Researcher: A leucine ringed by the binder's hydrophobic side chains lies at the centre of this mostly helical site. The target is a DNA-binding MarR family transcriptional regulator from Actinomycetes, and the design is a three-helix minibinder of 65 residues.

Target sequence: MTSTRDELTGEIQQRLIRFIAEVVLYNQAVSAKVGLGASDSQFMTLLQTYGPLTPRQLAEHTGLTSGTVTGVIDRLESHGFVTRKPDPGDRRKVVVTPSMEAIQEKLVPLYADQGAQMQQLLATRSVDELRVILAFLTDSVDNAVAPD

Starting binder: SLKDYYRNFFKKVSEEQKKDLREAFREKIKKFEEKEKNGEVLSEISEELYKLLKIAEEVLKEMLQ

Folding the sequences together gives this model.
Amino acid sequence: MTSTRDELTGEIQQRLIRFIAEVVLYNQAVSAKVGLGASDSQFMTLLQTYGPLTPRQLAEHTGLTSGTVTGVIDRLESHGFVTRKPDPGDRRKVVVTPSMEAIQEKLVPLYADQGAQMQQLLATRSVDELRVILAFLTDSVDNAVAPD
Amino acid sequence: SLKDYYRNFFKKVSEEQKKDLREAFREKIKKFEEKEKNGEVLSEISEELYKLLKIAEEVLKEMLQ
Repeated sequence: MTSTRDELTGEIQQRLIRFIAEVVLYNQAVSAKVGLGASDSQFMTLLQTYGPLTPRQLAEHTGLTSGTVTGVIDRLESHGFVTRKPDPGDRRKVVVTPSMEAIQEKLVPLYADQGAQMQQLLATRSVDELRVILAFLTDSVDNAVAPD
Repeated sequence: SLKDYYRNFFKKVSEEQKKDLREAFREKIKKFEEKEKNGEVLSEISEELYKLLKIAEEVLKEMLQ
């Protein structure tokens, strides 16, 4: 007989996989709406998370070839979501910089309904329940494995 | 292709979890179908999500065969 801990752990893991899959699909729907593909949205997430990155760093984070990385950067730049700027530490290198204006105008509004739904779910929880949820999510973020 | 992207994403998911995920997607697809049958207009994001759910469900169906 499986223990209660094993059952809860398995159900939580199952629900995390569903949640991640749904986030991926939602991000792809937003990307399609603004004329971007799946790799394009991955780059935008990285740039929003880490700030400006070099093409090499983008390749390192994604495992993509340099040619593929260049193609994604070109497409993002053509849609106005990024610009190439000189690296302050080495002016011969370029840094891919996200356009915060384009993100605020074109992307953020498309997540408003998702954000409102999350706010409603959190509003139904007691303070003690929120502390547990926060602790789990904090630990998950702090222990997340980054790609080389 | 988009189907190749989904195959790569799902290959790390166990067979049992693929079945569960496919059923979850089918339930969401049914909700969209009911809205259209009832004459409800889907938002632009909902229309894209509906298209993507159908593709992802099809990929999971193929991988489970």

What does A56→L do in the binder's third helix?

Modeller: All structures and outcomes here are computed, and none is measured. This edit is predicted to be harmful. A56 only grazes the central leucine, target L25, and the variant has no reliable docked position, perhaps for lack of room. Only helpful variants carry forward, so the starting design remains the running best.

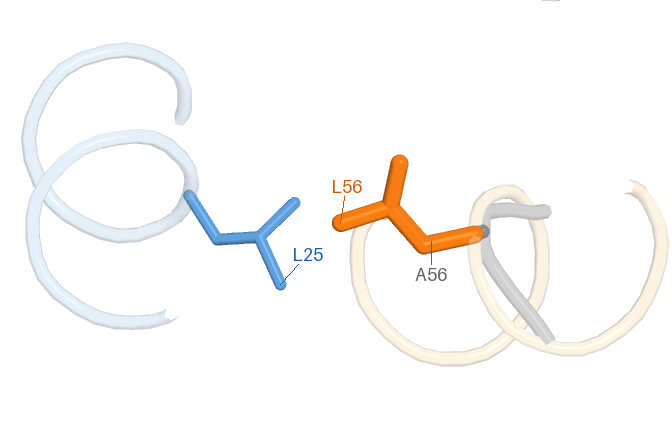
A56→L is overlaid on the earlier pose, with the old side chain gray, the new one orange and target L25 blue. These views use one predicted model apiece and draw its polar contacts as dashes; the discussion ignores those that don't recur across predictions.

Researcher: What about A24→I/F25→L/L49→K?

Modeller: That is predicted to be harmful. Binder A24 rests against target R18, while F25 and L49 cover target L25. The variant's placement is uncertain. A charge beside that leucine may be costly, but the edits cannot be separated.

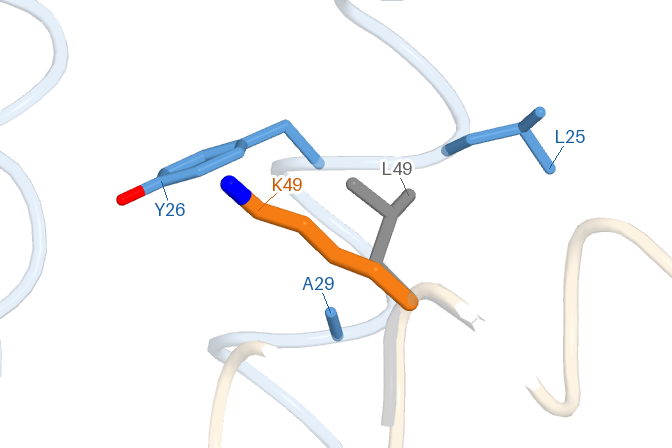
L49→K is overlaid on the earlier pose near target L25, Y26 and A29.

Researcher: And D20→Y, in the second helix?

Modeller: It is predicted to be very helpful and becomes the running best. The aspartate touches and hydrogen-bonds to target Q14. Tyrosine lies against target Q14, R15 and R18 and hydrogen-bonds to R15. Its broad ring and polar tip probably suit these long side chains, which offer both packing surface and hydrogen-bonding groups. The gain comes despite binder Y5 losing its packing against target A38, and binder E44 its packing against target K33.

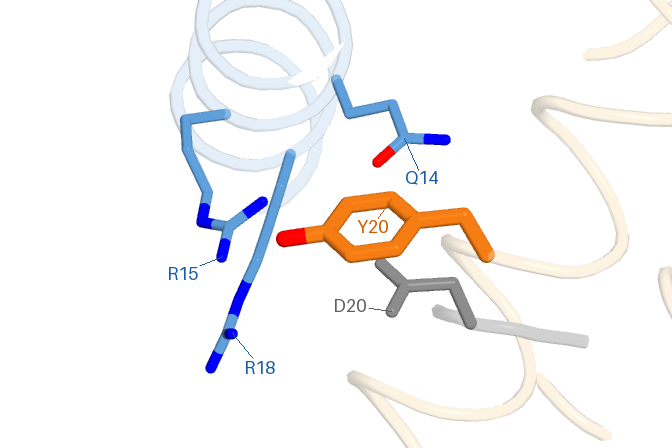
D20→Y is shown with target Q14, R15 and R18.

Researcher: How does E44→R fare in the third helix?

Modeller: The prediction is that it is harmful. Glutamate forms a salt bridge with target K33, whereas arginine merely leans against it. Trading attraction for like charges apparently outweighs new contacts from binder Q17 to target Q14 and from binder Y20 to target R18.

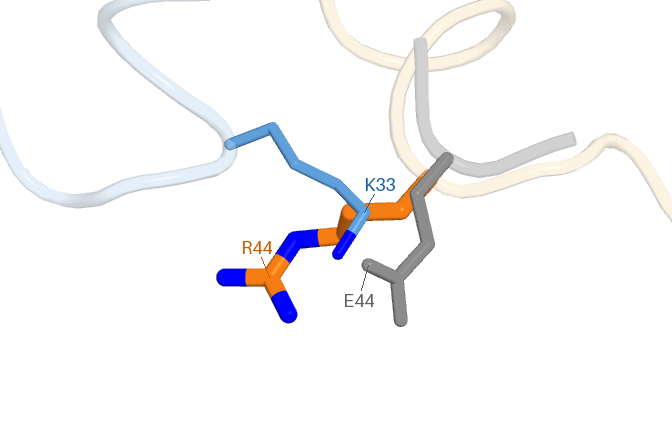
E44→R is shown beside target K33.

Researcher: What comes of Q17→S/K28→H/I45→F?

Modeller: Together they are predicted to be very harmful. In the running best, Q17 touches target I17, K28 pairs with target E22, and I45 nestles among target Y26, A29, V30, K33 and L110. No dependable complex emerges afterwards. A weakened charge pair and crowding are both plausible causes.

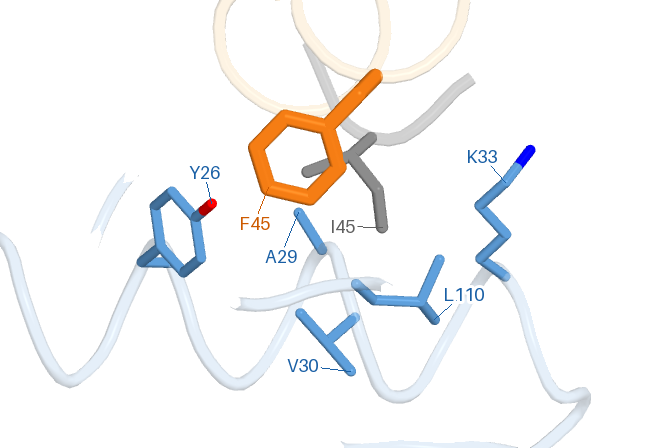
I45→F is shown among target Y26, A29, V30, K33 and L110.

Researcher: And L21→A/F25→L/L53→Y?

Modeller: This variant is predicted to be very harmful. Binder L21 contacts target I17 and R18, and F25 and L53 meet target L25. Shrinking two side chains while enlarging another may spoil that fit, though the new arrangement is too uncertain to tell.

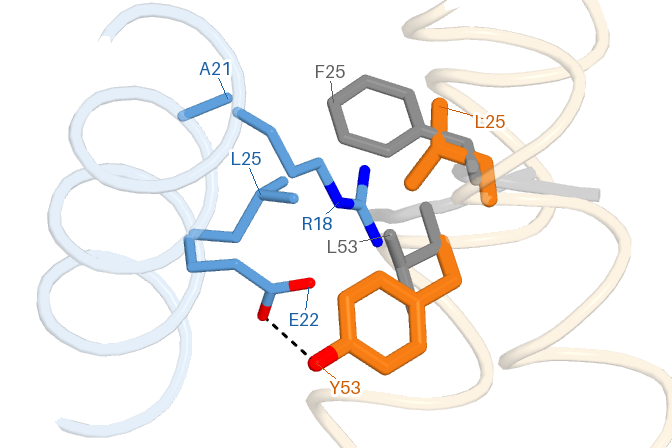
L53→Y and F25→L appear with target R18, A21, E22 and L25.

Researcher: What does L2→V/Y6→K do in the first helix?

Modeller: The pair is predicted to be harmful. L2 brushes target Q28 and A38, while valine makes no lasting contact. Lysine keeps Y6's hydrogen bond to target Q28 but loses its packing against target L25 and Q28, and binder F9 loses target V24. This suggests that a hydrogen bond cannot replace the ring's surface.

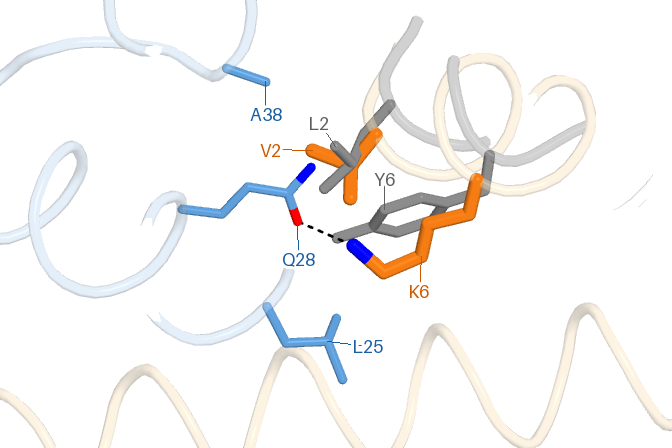
Y6→K and L2→V appear with target L25, Q28 and A38.

Researcher: How about Y6→R/I45→H/E48→M?

Modeller: That combination is predicted to be very harmful, and it cannot be placed reliably. It alters the ring over target L25 and Q28, the isoleucine by target Y26 and L110, and the glutamate against target A29 and A32. More polar residues at binder positions 6 and 45 may suit those largely hydrophobic surfaces poorly.

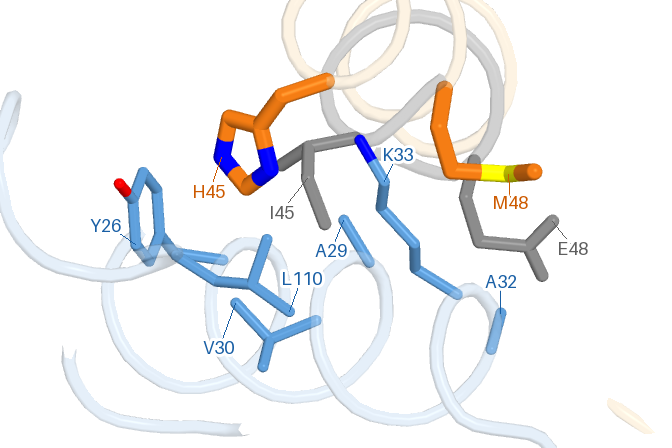
I45→H and E48→M appear with target Y26, A29, V30, A32, K33 and L110.

Researcher: And Y5→L/L21→N/E48→L, one edit in each helix?

Modeller: They are predicted to be very harmful. Beforehand, Y5 skims target V24, Q28 and Q42, L21 meets target I17 and R18, and E48 lies on target A29 and A32. The new contacts are unresolved. Asparagine may be too polar to replace L21, but its effect is not isolated.

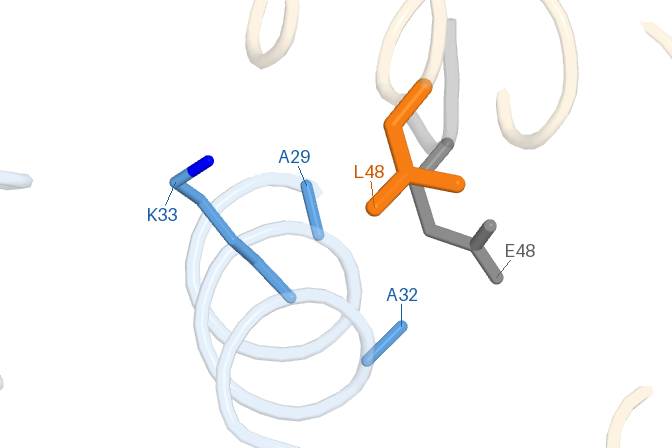
E48→L is shown with target A29, A32 and K33.

Researcher: What happens with Y20→S/I45→M?

Modeller: The predicted effect is very harmful, with no settled binding mode. Serine is too short to span target Q14, R15 and R18 as tyrosine does, and methionine puts a longer, flexible chain by target Y26 and L110. Either could account for the loss.

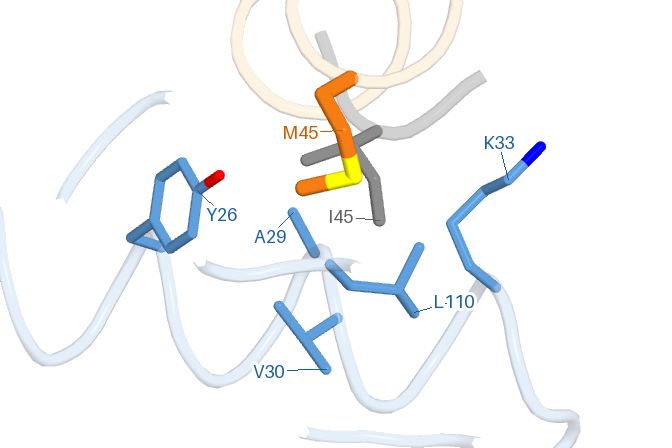
I45→M is shown among target Y26, A29, V30, K33 and L110.

Researcher: What about A24→E, in the second helix?

Modeller: It is predicted to be harmful. Glutamate keeps alanine's contact with target R18 and adds a salt bridge to it, while binder Q17 gains contact with target Q14. These contacts do not explain the result, and an added salt bridge is no guarantee of improvement.

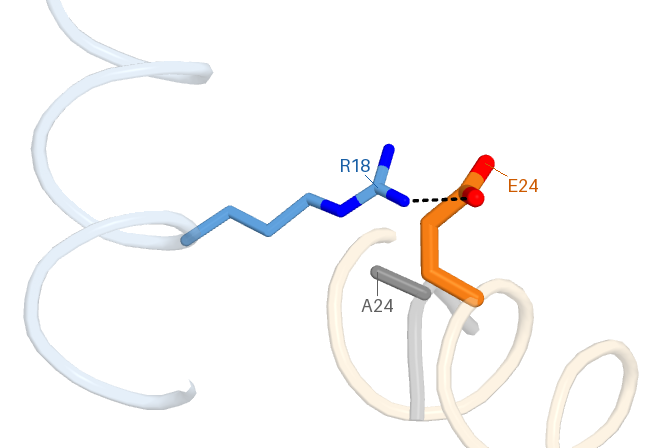
A24→E is shown beside target R18.

Researcher: And I45→F by itself?

Modeller: Alone, it is predicted to be very harmful. Isoleucine fits among target Y26, A29, V30, K33 and L110, whereas phenylalanine leaves the docking uncertain. The ring is probably too bulky for this hollow, which could be enough to explain the earlier variant containing it.

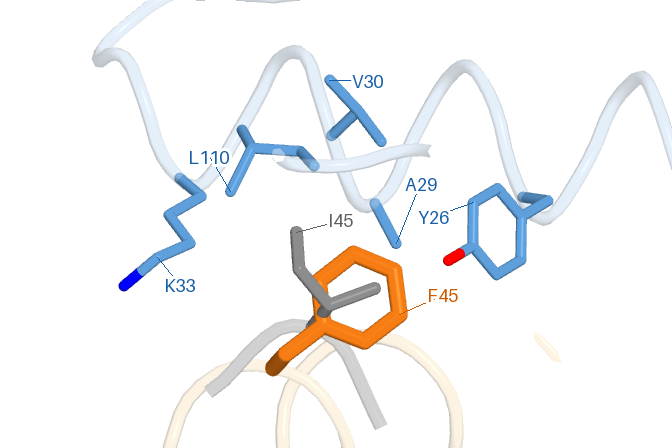
The single edit I45→F appears with target Y26, A29, V30, K33 and L110.

Researcher: How does K12→D/V13→H/I45→V fare?

Modeller: This set is predicted to be helpful, and all three edits enter the running best. In the binder's loop, position 12 makes no stable target contact either way, and H13 now grazes target I17. V45 keeps target Y26 and L110 but gives up A29, V30 and K33. Binder E44 regains packing against target K33, while Y20 loses its packing against target R15. A smaller branched residue may sit more comfortably at 45, though the loop edits could also contribute.

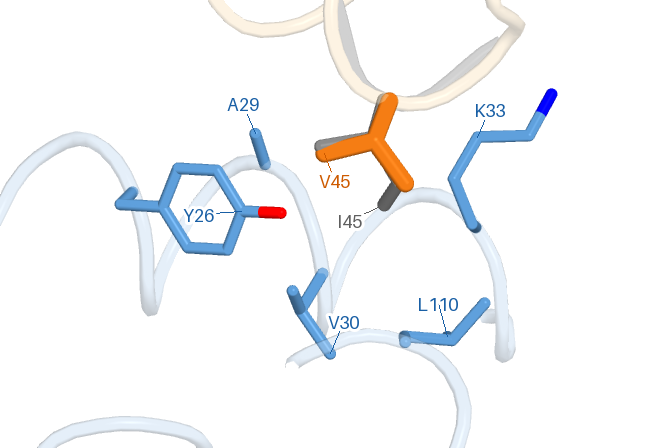
I45→V is shown among target Y26, A29, V30, K33 and L110.

Researcher: What follows from K28→Q/L53→E?

Modeller: Those edits are predicted to be very harmful. Binder K28 forms a salt bridge with target E22, and L53 touches target L25. The variant lacks a trustworthy pose, but removing a positive charge and adding a negative one near target E22 is likely unfavorable.

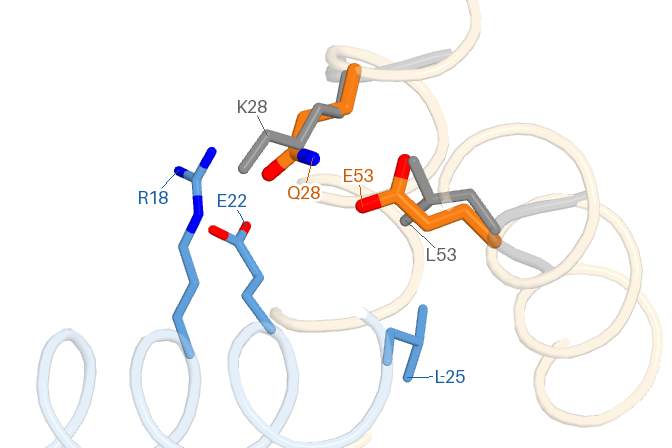
K28→Q/L53→E is overlaid on the earlier pose near target R18, E22 and L25.

Researcher: And E27→D/L53→K?

Modeller: That is predicted to be harmless, with no real gain, so it is not kept. D27 loses glutamate's faint contact with target R18. K53 still touches target L25 and adds a salt bridge to target E22, while binder K28 loses its own and sits near the like-charged target R18. Binder L49 gains target A29, and F25 loses target A21. One bridge seems simply to replace another.

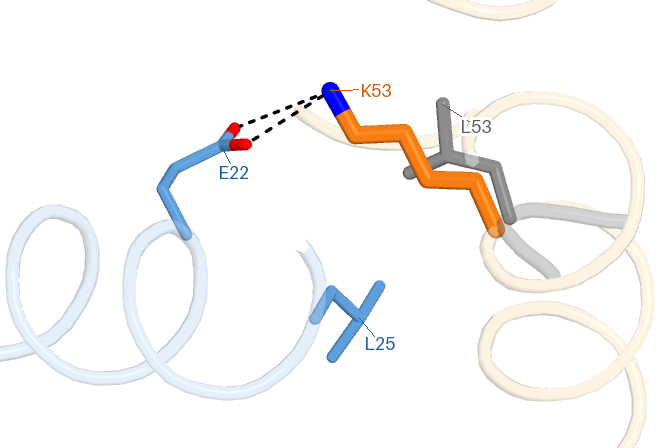
L53→K is shown with target E22 and L25.

Researcher: What about Y6→L/F9→L/E27→W?

Modeller: The variant is predicted to be very harmful, and its position on the target is unclear. Binder Y6 covers target L25 and Q28, F9 covers target A21 and V24, and E27 just reaches target R18. Leucines may fail to fill the space those rings occupy, or the tryptophan may intrude.

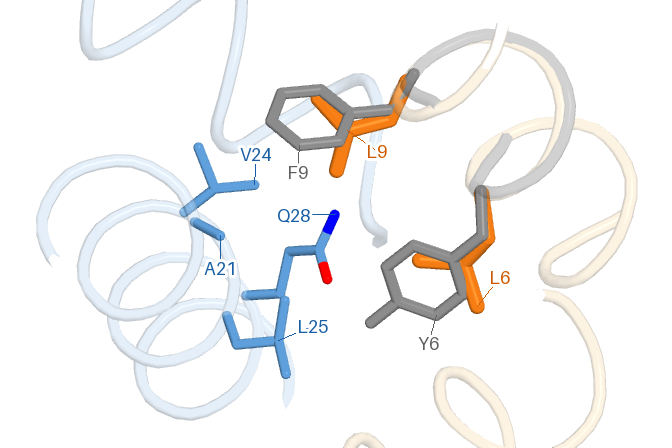
F9→L and Y6→L are overlaid on the earlier pose near target A21, V24, L25 and Q28.

Researcher: What does K28→R/L52→H do?

Modeller: It is predicted to be helpful, and both edits join the running best. Arginine preserves the salt bridge to target E22, despite lying near target R18. Histidine rests on target Q28 and A29, as leucine does. Elsewhere, binder Y5 gains packing against target V24 and takes over from Y6 in hydrogen-bonding to target Q28, and binder L21 gains target A21. The benefit may come from this wider settling, and neither edit can be credited alone.

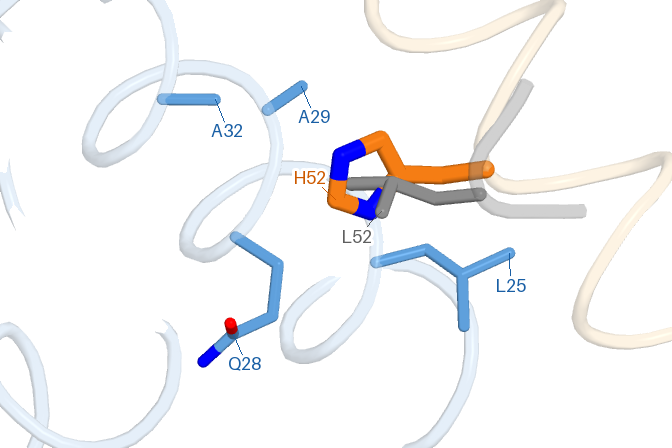
L52→H is shown with target L25, Q28, A29 and A32.

Researcher: And Y5→L/A56→R?

Modeller: This pair is predicted to be very harmful, leaving no credible docking. By now Y5 lies against target V24, Q28 and A38, and A56 against target L25. Leucine cannot supply tyrosine's hydrogen bond, and arginine may crowd position 56, as leucine seems to.

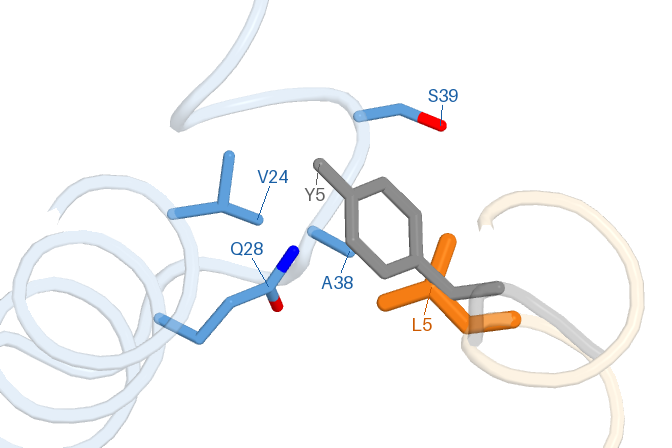
Y5→L is shown with target V24, Q28, A38 and S39.

Researcher: How about R28→E/E44→R/L53→Q?

Modeller: These are predicted to be very harmful. Binder R28 and E44 pair with target E22 and K33 respectively, and L53 touches target L25. The new geometry is uncertain, but reversing both charges would be expected to turn attraction into repulsion.

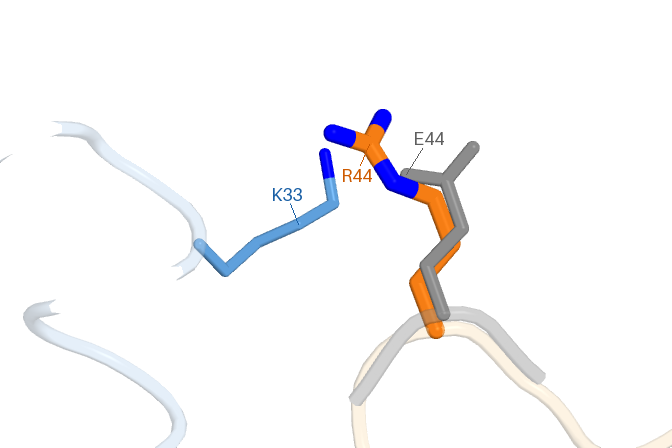
E44→R is overlaid on the earlier pose beside target K33.

Researcher: Which design is best overall?

Modeller: The one carrying K12→D/V13→H/D20→Y/K28→R/I45→V/L52→H. It is predicted to be far better than the start, and its interface is modelled with confidence.

Final binder: SLKDYYRNFFKDHSEEQKKYLREAFRERIKKFEEKEKNGEVLSEVSEELYKHLKIAEEVLKEMLQ

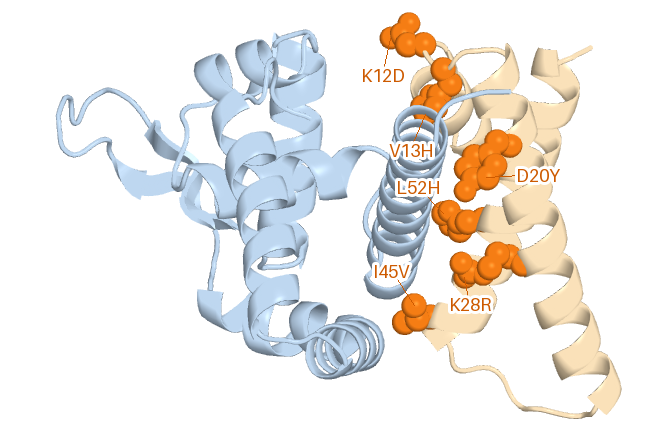
The final complex has the target pale blue, the binder pale orange and the side chains that differ from the start as orange spheres.

Researcher: What does this target want from a binder?

Modeller: The predictions favor a hydrophobic cover over target L25, supplied by binder Y6, F25, L49, L53 and a small A56, although lysine is tolerated at 53. Beside it, they favor keeping the rings of Y5 and F9 on target V24, and L21 on target I17, R18 and A21. The clearest single gain is tyrosine at binder position 20, against target Q14, R15 and R18.

They also favor a compact, branched hydrophobic residue at 45 against target Y26 and L110, a positive residue at 28 facing target E22, and glutamate at 44 facing target K33. Single edits argue against more bulk at 45 or 56, arginine at 44 and glutamate at 24. Removing the first helix's rings or putting an acid at 53 also looks unfavorable, though that evidence comes only from combined edits.